A helical minibinder for a putative bacterial acetyltransferase

A histidine on a helix marks one side of this site on a putative bacterial acetyltransferase. Beyond it lie an aspartate, a stretch of largely hydrophobic strand residues, and another helix bearing a glutamate and a methionine.

Target sequence: MPSESASPSSLEFVRIEFQSDLYRQAIALRHAVLRQPLGLAFSSTQIAAEHDQLHFGMLGGNALLACVSVMLVSPQKAKIRQMAVDATLQGRGIGSDLVSRVELELKTMGVQCIELHAREVARRFYERLGYAVTGEPFTEVTLPHIKMTKTIVTC

Starting binder: SIRELVEEVARRAGLSPAERAEARRLAELGEALASDPEEALEKGKRSLWTYLFPKLRADPALYRRIMAGR

In silico complex, binder last:
Amino acid sequence: MPSESASPSSLEFVRIEFQSDLYRQAIALRHAVLRQPLGLAFSSTQIAAEHDQLHFGMLGGNALLACVSVMLVSPQKAKIRQMAVDATLQGRGIGSDLVSRVELELKTMGVQCIELHAREVARRFYERLGYAVTGEPFTEVTLPHIKMTKTIVTC
Amino acid sequence: SIRELVEEVARRAGLSPAERAEARRLAELGEALASDPEEALEKGKRSLWTYLFPKLRADPALYRRIMAGR
């Protein structure tokens, strides 16, 4: 019997340390959401290359329910990558909460601009969060993508 | 070079000798994982910024001090 429903107020925003147990959960979640439907997997080389990125997630109890990675392109610019939300929990605002919390962390640090490559199906999700299309559609990992950006400067 | 960048950042951020050594190690690891020289510098920089993230988050003035350096 499911014990506790995951709700935004019961979720914990966390930084995920590279190669920790939580990081392994993040890889599994990303695989299930982003690669398994395409018949693809992440290589060990691709995973090793992520030591230079920040990783964040939303925990419900012991379970990682959403995760995202951030590449610090420069002190003023970040790129969001590898966003995944547990498929059984979509539509509950978990993804938007995760992105908003990451934006706050980056803004506090001094980041002014965030970019990402959104799959076409995620375009409206990011538009609702204030991201705007800033490039032409392109194919990445066999799917149509589009570049989106958001300015997060504090006055 | 990445070594010069690490030295400059260490000076401006006031890193301890242990912190400076770890920052250098991570930046050089990033360079070593790159497939070409242009990528090597970028990966080294990203490794450095990722290492500094907790300090930059905790001290907004630190970010400005590092950026004021030339």

All structures here, and every gain, loss or lack of change, were computed rather than measured. The starting binder, which served as the first working design, laid its third helix across the site, while its second helix met the target's His51. Each mutant was made from the working design and compared with it.

Changing binder arginine 57 to histidine was computed to be unfavorable. From the loop after the third helix, Arg57 had formed a salt bridge with the target's Glu105, and the mutant could not be placed reliably. Histidine is shorter and mostly uncharged, so it was probably a poor partner for that carboxylate.

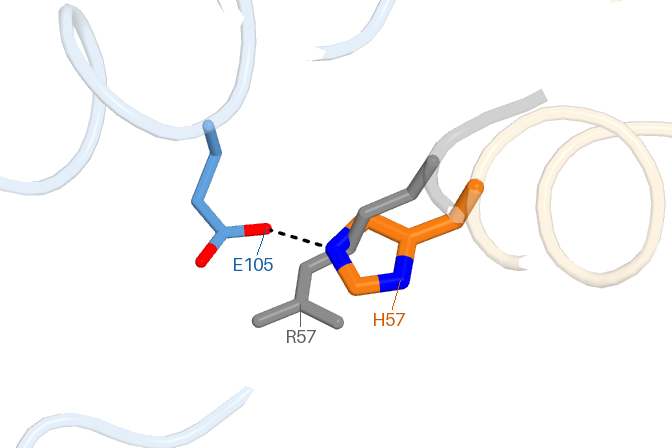
Arginine 57 to histidine near target Glu105, with the old side chain gray, the new one orange and target residues blue. Dashes in these pictures mark polar contacts in a single prediction; the description keeps to bonds found in a majority of the models.

With glycine 30 to tyrosine and arginine 46 to proline, computed binding went down. Gly30, in the second helix, had only grazed the target's His51, whereas Arg46 had lain against its Met71 and Leu72 and paired with its Asp52. The new placement was uncertain. Proline removes the charge and could distort the third helix, but the bulky tyrosine may also have contributed.

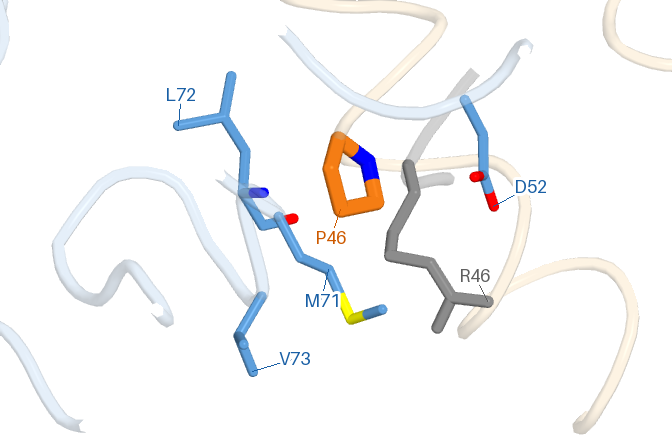
Arginine 46 to proline, overlaid on the earlier pose, with target Asp52, Met71, Leu72 and Val73.

Leucine 56 to isoleucine was predicted to bind worse. Leu56, at the end of the third helix, had rested on the target's Met109, and the mutant found no dependable position. Isoleucine branches close to the backbone and suits helices less well, which may have mattered.

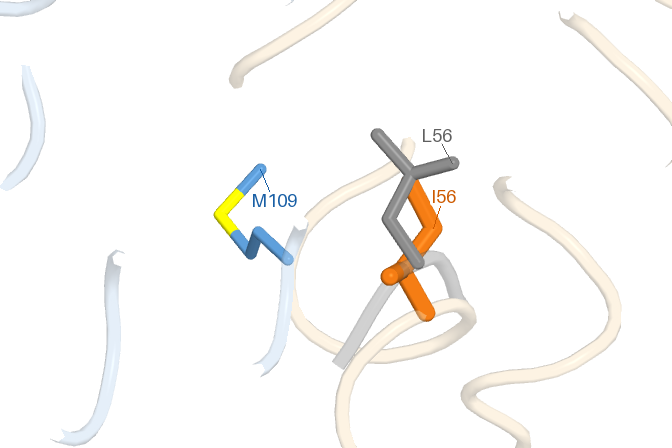
Leucine 56 to isoleucine beside target Met109.

Combining arginine 46 to lysine with leucine 56 to isoleucine was expected to reduce affinity. Lysine keeps the charge that faced the target's Asp52 but lacks arginine's flat, hydrogen-bonding head. No clear binding mode emerged, and since the isoleucine had done as much alone, the lysine could not be judged.

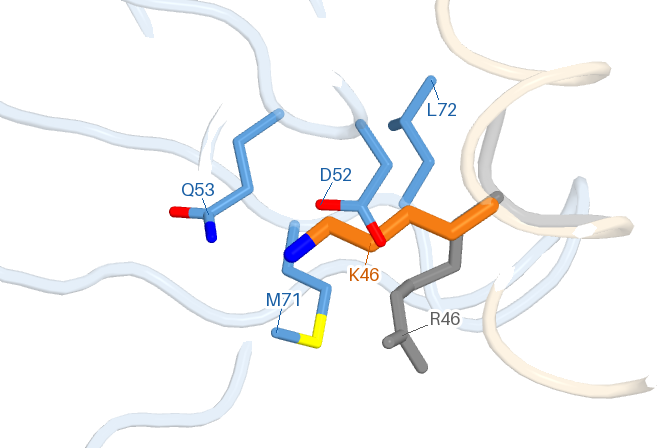
Arginine 46 to lysine, overlaid on the earlier pose, with target Asp52, Gln53, Met71 and Leu72.

Threonine 50 to asparagine left the binder less likely to bind, by the model. In the middle of the third helix, Thr50 had hydrogen-bonded to the backbone of the target's Asp52 and touched its Leu54. The mutant's position was unresolved, perhaps because an amide cannot mimic a hydroxyl and methyl held side by side.

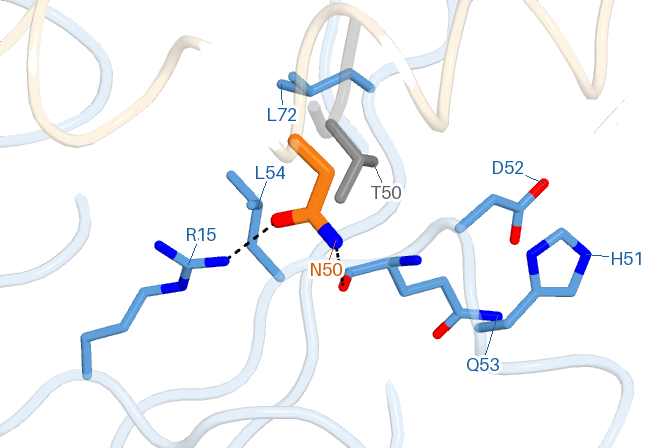
Threonine 50 to asparagine among target Arg15, His51, Asp52, Gln53, Leu54 and Leu72.

The mutant carrying phenylalanine 53 to leucine and arginine 57 to glutamate was predicted to bind worse. The Phe53 ring had covered the target's Leu54, Phe56 and Met109. Leucine offers less surface, and glutamate would put a negative charge near the target's Glu105. Either could explain why the model failed to settle on an arrangement.

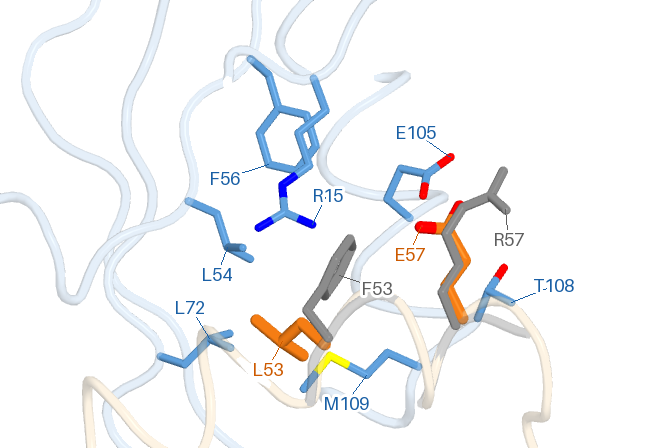
Phenylalanine 53 to leucine and arginine 57 to glutamate, overlaid on the earlier pose, near target Leu54, Phe56, Glu105 and Met109.

Proline 54 to leucine was expected to enhance affinity greatly. The proline, in the third helix, had only brushed the target's Arg15, but leucine lay against both Arg15 and the target's own Leu54. Binder Phe53 traded the target's Phe56 for Leu72 and Leu106, Trp49 left Leu72, Leu56 eased off Met109, and Arg57 came near the like charge of Arg15. Added hydrophobic contact and a more regular helix plausibly outweighed the costs. This became the working design.

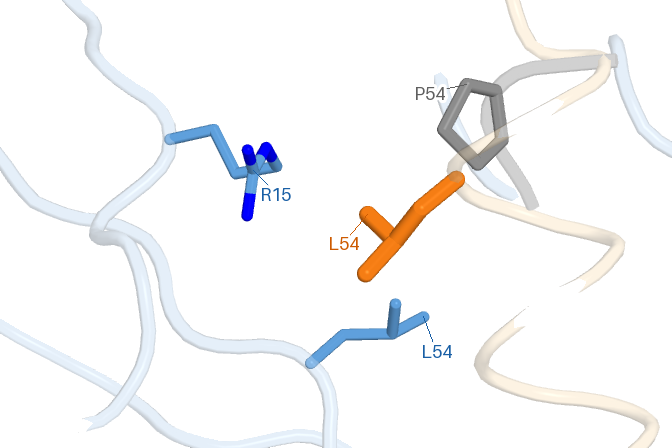
Proline 54 to leucine beside target Arg15 and Leu54.

Leucine 56 to phenylalanine with arginine 70 to glutamine left computed binding about the same. Like the leucine, the new ring only skimmed the target's Met109. The binder's terminal residue lost its faint contact with the target's Pro75 and Gln76, while Arg57 drew closer to the target's Glu105. Both mutated positions seemed peripheral in this pose, and neither mutation was kept.

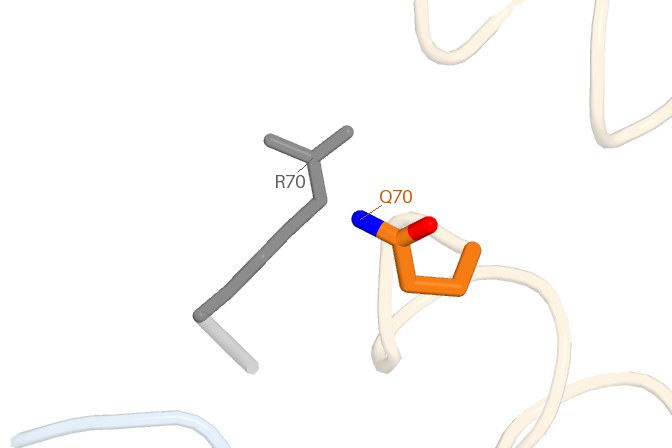
Arginine 70 to glutamine, with the old binder overlaid on the new pose and no target residue close enough to draw.

Glycine 44 to alanine was computed to be neutral. Neither residue at this third-helix position made lasting contact with the target. Alanine generally favors a helix, and binder Trp49 gained contact with the target's Leu72 and Ser74, but no predicted benefit followed and the glycine stayed.

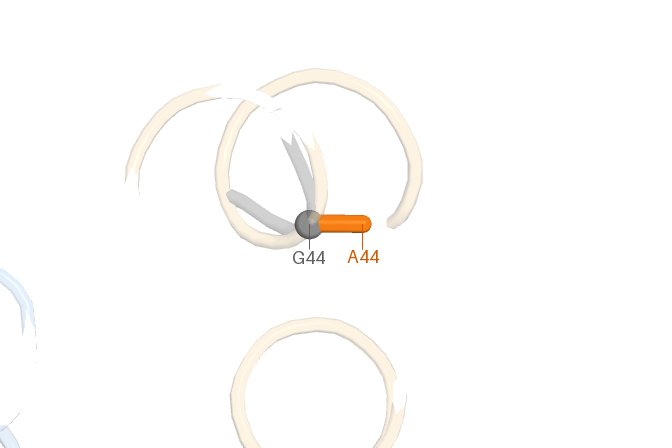
Glycine 44 to alanine, with no target residue close enough to draw.

Computed binding went down sharply with leucine 29 to lysine and arginine 57 to leucine. Leu29 had leaned on the target's His51 from the second helix, and Arg57 had lain along its Arg15 while pairing with its Glu105. The mutant had no trustworthy placement. Losing the salt bridge would fit the earlier results at position 57, though charging a hydrophobic contact at position 29 may have hurt too.

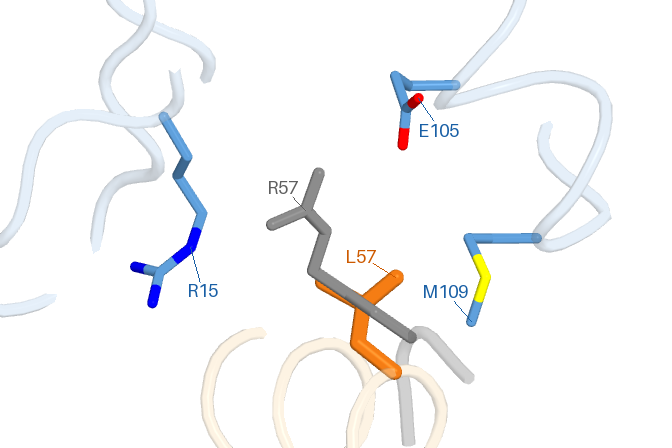
Arginine 57 to leucine near target Arg15, Glu105 and Met109.

Serine 47 to asparagine with leucine 54 to valine was predicted to bind far worse. In the third helix, Asn47 kept the serine's hydrogen bond to the target's His51 and added another to the backbone of its Asp52. Val54 still met the target's Arg15 but no longer reached its Leu54. That lost hydrophobic contact is a plausible cause, although the mutations were not separated.

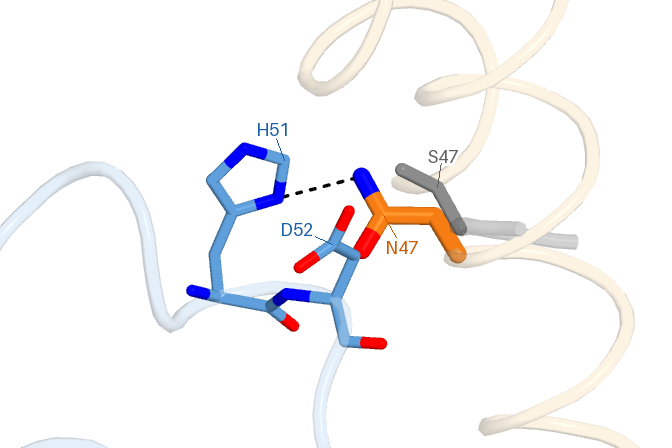
Serine 47 to asparagine beside target His51 and Asp52.

Serine 47 to aspartate with arginine 64 to glutamine was computed to be strongly unfavorable. Asp47 still hydrogen-bonded to the target's His51 but now touched its Asp52. In the fourth helix, Gln64 preserved the arginine's bond to the target's Thr108 backbone and its contacts with Met109 and Gly110. Binder Leu33 and Trp49 even gained contacts, so the loss was not obvious from the interface. Repulsion between the aspartates is one possibility, and the missing positive charge another.

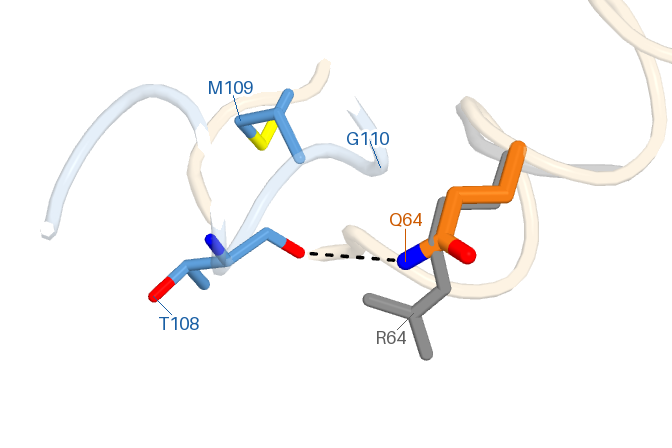
Arginine 64 to glutamine beside target Thr108, Met109 and Gly110.

Alanine 27 to serine with leucine 33 to methionine made the binder more likely to bind, by the model. Both lie in the second helix, where position 27 stayed clear of the target. Leu33 had scarcely reached the target's Ala48, Ala49 and His51, and the longer, flexible methionine settled against them. That fit is the likelier explanation, though neither mutation was tested alone. Both were carried into the working design.

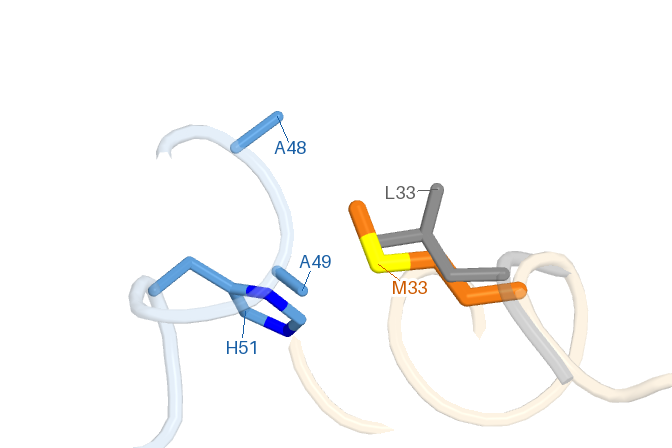
Leucine 33 to methionine beside target Ala48, Ala49 and His51.

Arginine 12 to glutamate with tryptophan 49 to tyrosine made little difference to predicted affinity. Position 12, in the first helix, was away from the interface. The smaller ring at position 49 gave up the target's Ser74 but stayed on its Pro75, which suggests that either aromatic could serve there. The working design was retained.

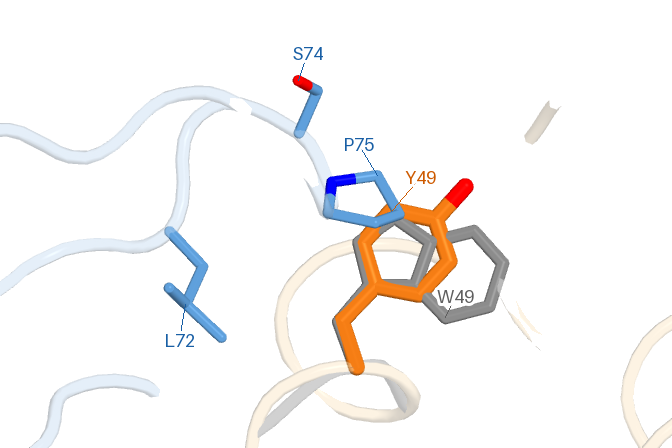
Tryptophan 49 to tyrosine near target Leu72, Ser74 and Pro75.

Phenylalanine 53 to leucine, on its own, was expected to reduce affinity severely. In the working design the ring spanned the target's Leu54, Leu72, Glu105, Leu106 and Met109, and with leucine the model could not locate the binder with any certainty. Hydrophobicity alone was apparently not enough to fill this patch.

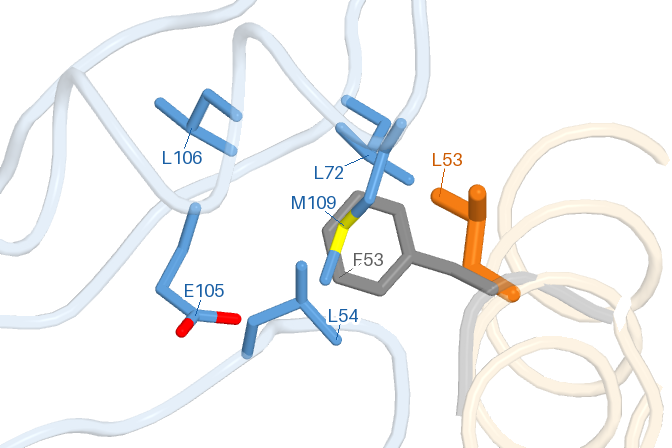
Phenylalanine 53 to leucine among target Leu54, Leu72, Glu105, Leu106 and Met109.

Arginine 12 to glutamate alone left computed binding essentially unchanged. Neither side chain engaged the target, which probably explains why reversing the charge was tolerated. The mutation was not adopted.

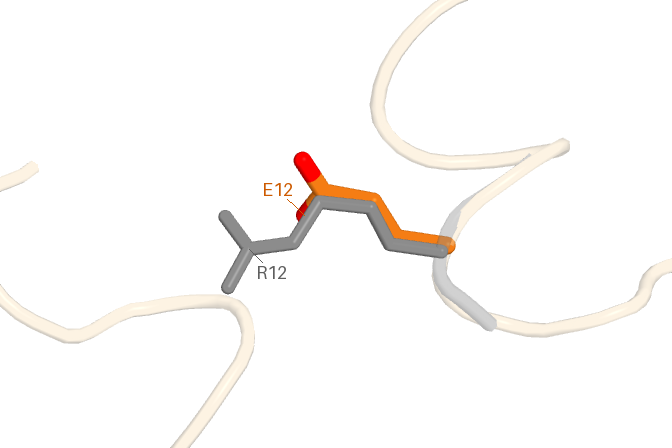
Arginine 12 to glutamate, with no target residue close enough to draw.

With phenylalanine 53 to alanine, the binder was far less likely to bind, by the model. Of the ring's partners on the target, alanine kept only Met109, and binder Pro60 lost its own contact with that methionine. As with leucine, a smaller side chain seems to have left the patch underfilled.

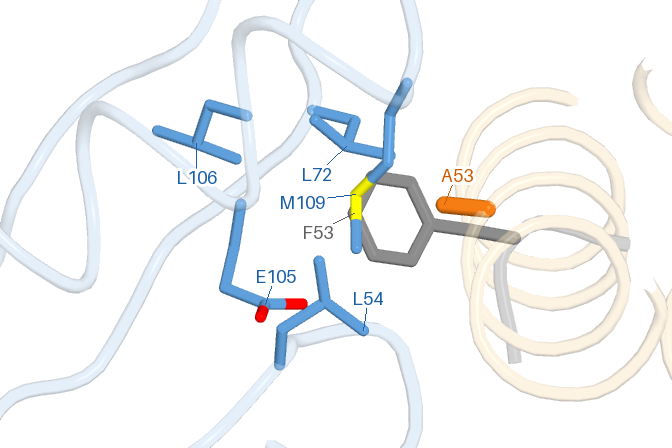
Phenylalanine 53 to alanine among target Leu54, Leu72, Glu105, Leu106 and Met109.

The best design overall carried alanine 27 to serine, leucine 33 to methionine and proline 54 to leucine. It was predicted to bind far better than the starting binder, with a confidently modelled interface.

Final binder: SIRELVEEVARRAGLSPAERAEARRLSELGEAMASDPEEALEKGKRSLWTYLFLKLRADPALYRRIMAGR

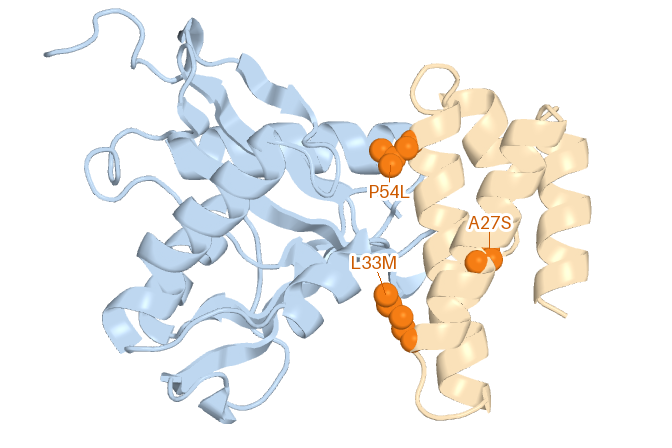
The final complex, with the target pale blue, the binder pale orange and side chains that differ from the start as orange spheres.

For this target, the predictions favor a hydrophobic center on the third helix: phenylalanine at 53 over the target's Leu54, Leu72, Leu106 and Met109, and leucine at 54 reaching its Arg15 and Leu54. Around it they favor Thr50 against the target's Asp52 backbone and Arg57 opposite its Glu105. With less direct evidence, they support Arg46 opposite the target's Asp52, Ser47, Leu29 and Met33 around its His51, and an aromatic at 49 on its Pro75. Binder Pro60, Tyr63 and Arg64 covered the target's Met109, and Met67 met its Pro75 and Gln76, but none was varied alone.

The predictions argue against shrinking position 53, proline at 54, asparagine at 50 and removing the positive charge at 57. Isoleucine at 56 was computed to be unfavorable in the starting binder. Proline at 46, larger polar residues at 47 and valine at 54 are suspect, though each appeared only alongside another mutation. The mutations at 12 and 44, away from the target, brought no predicted gain.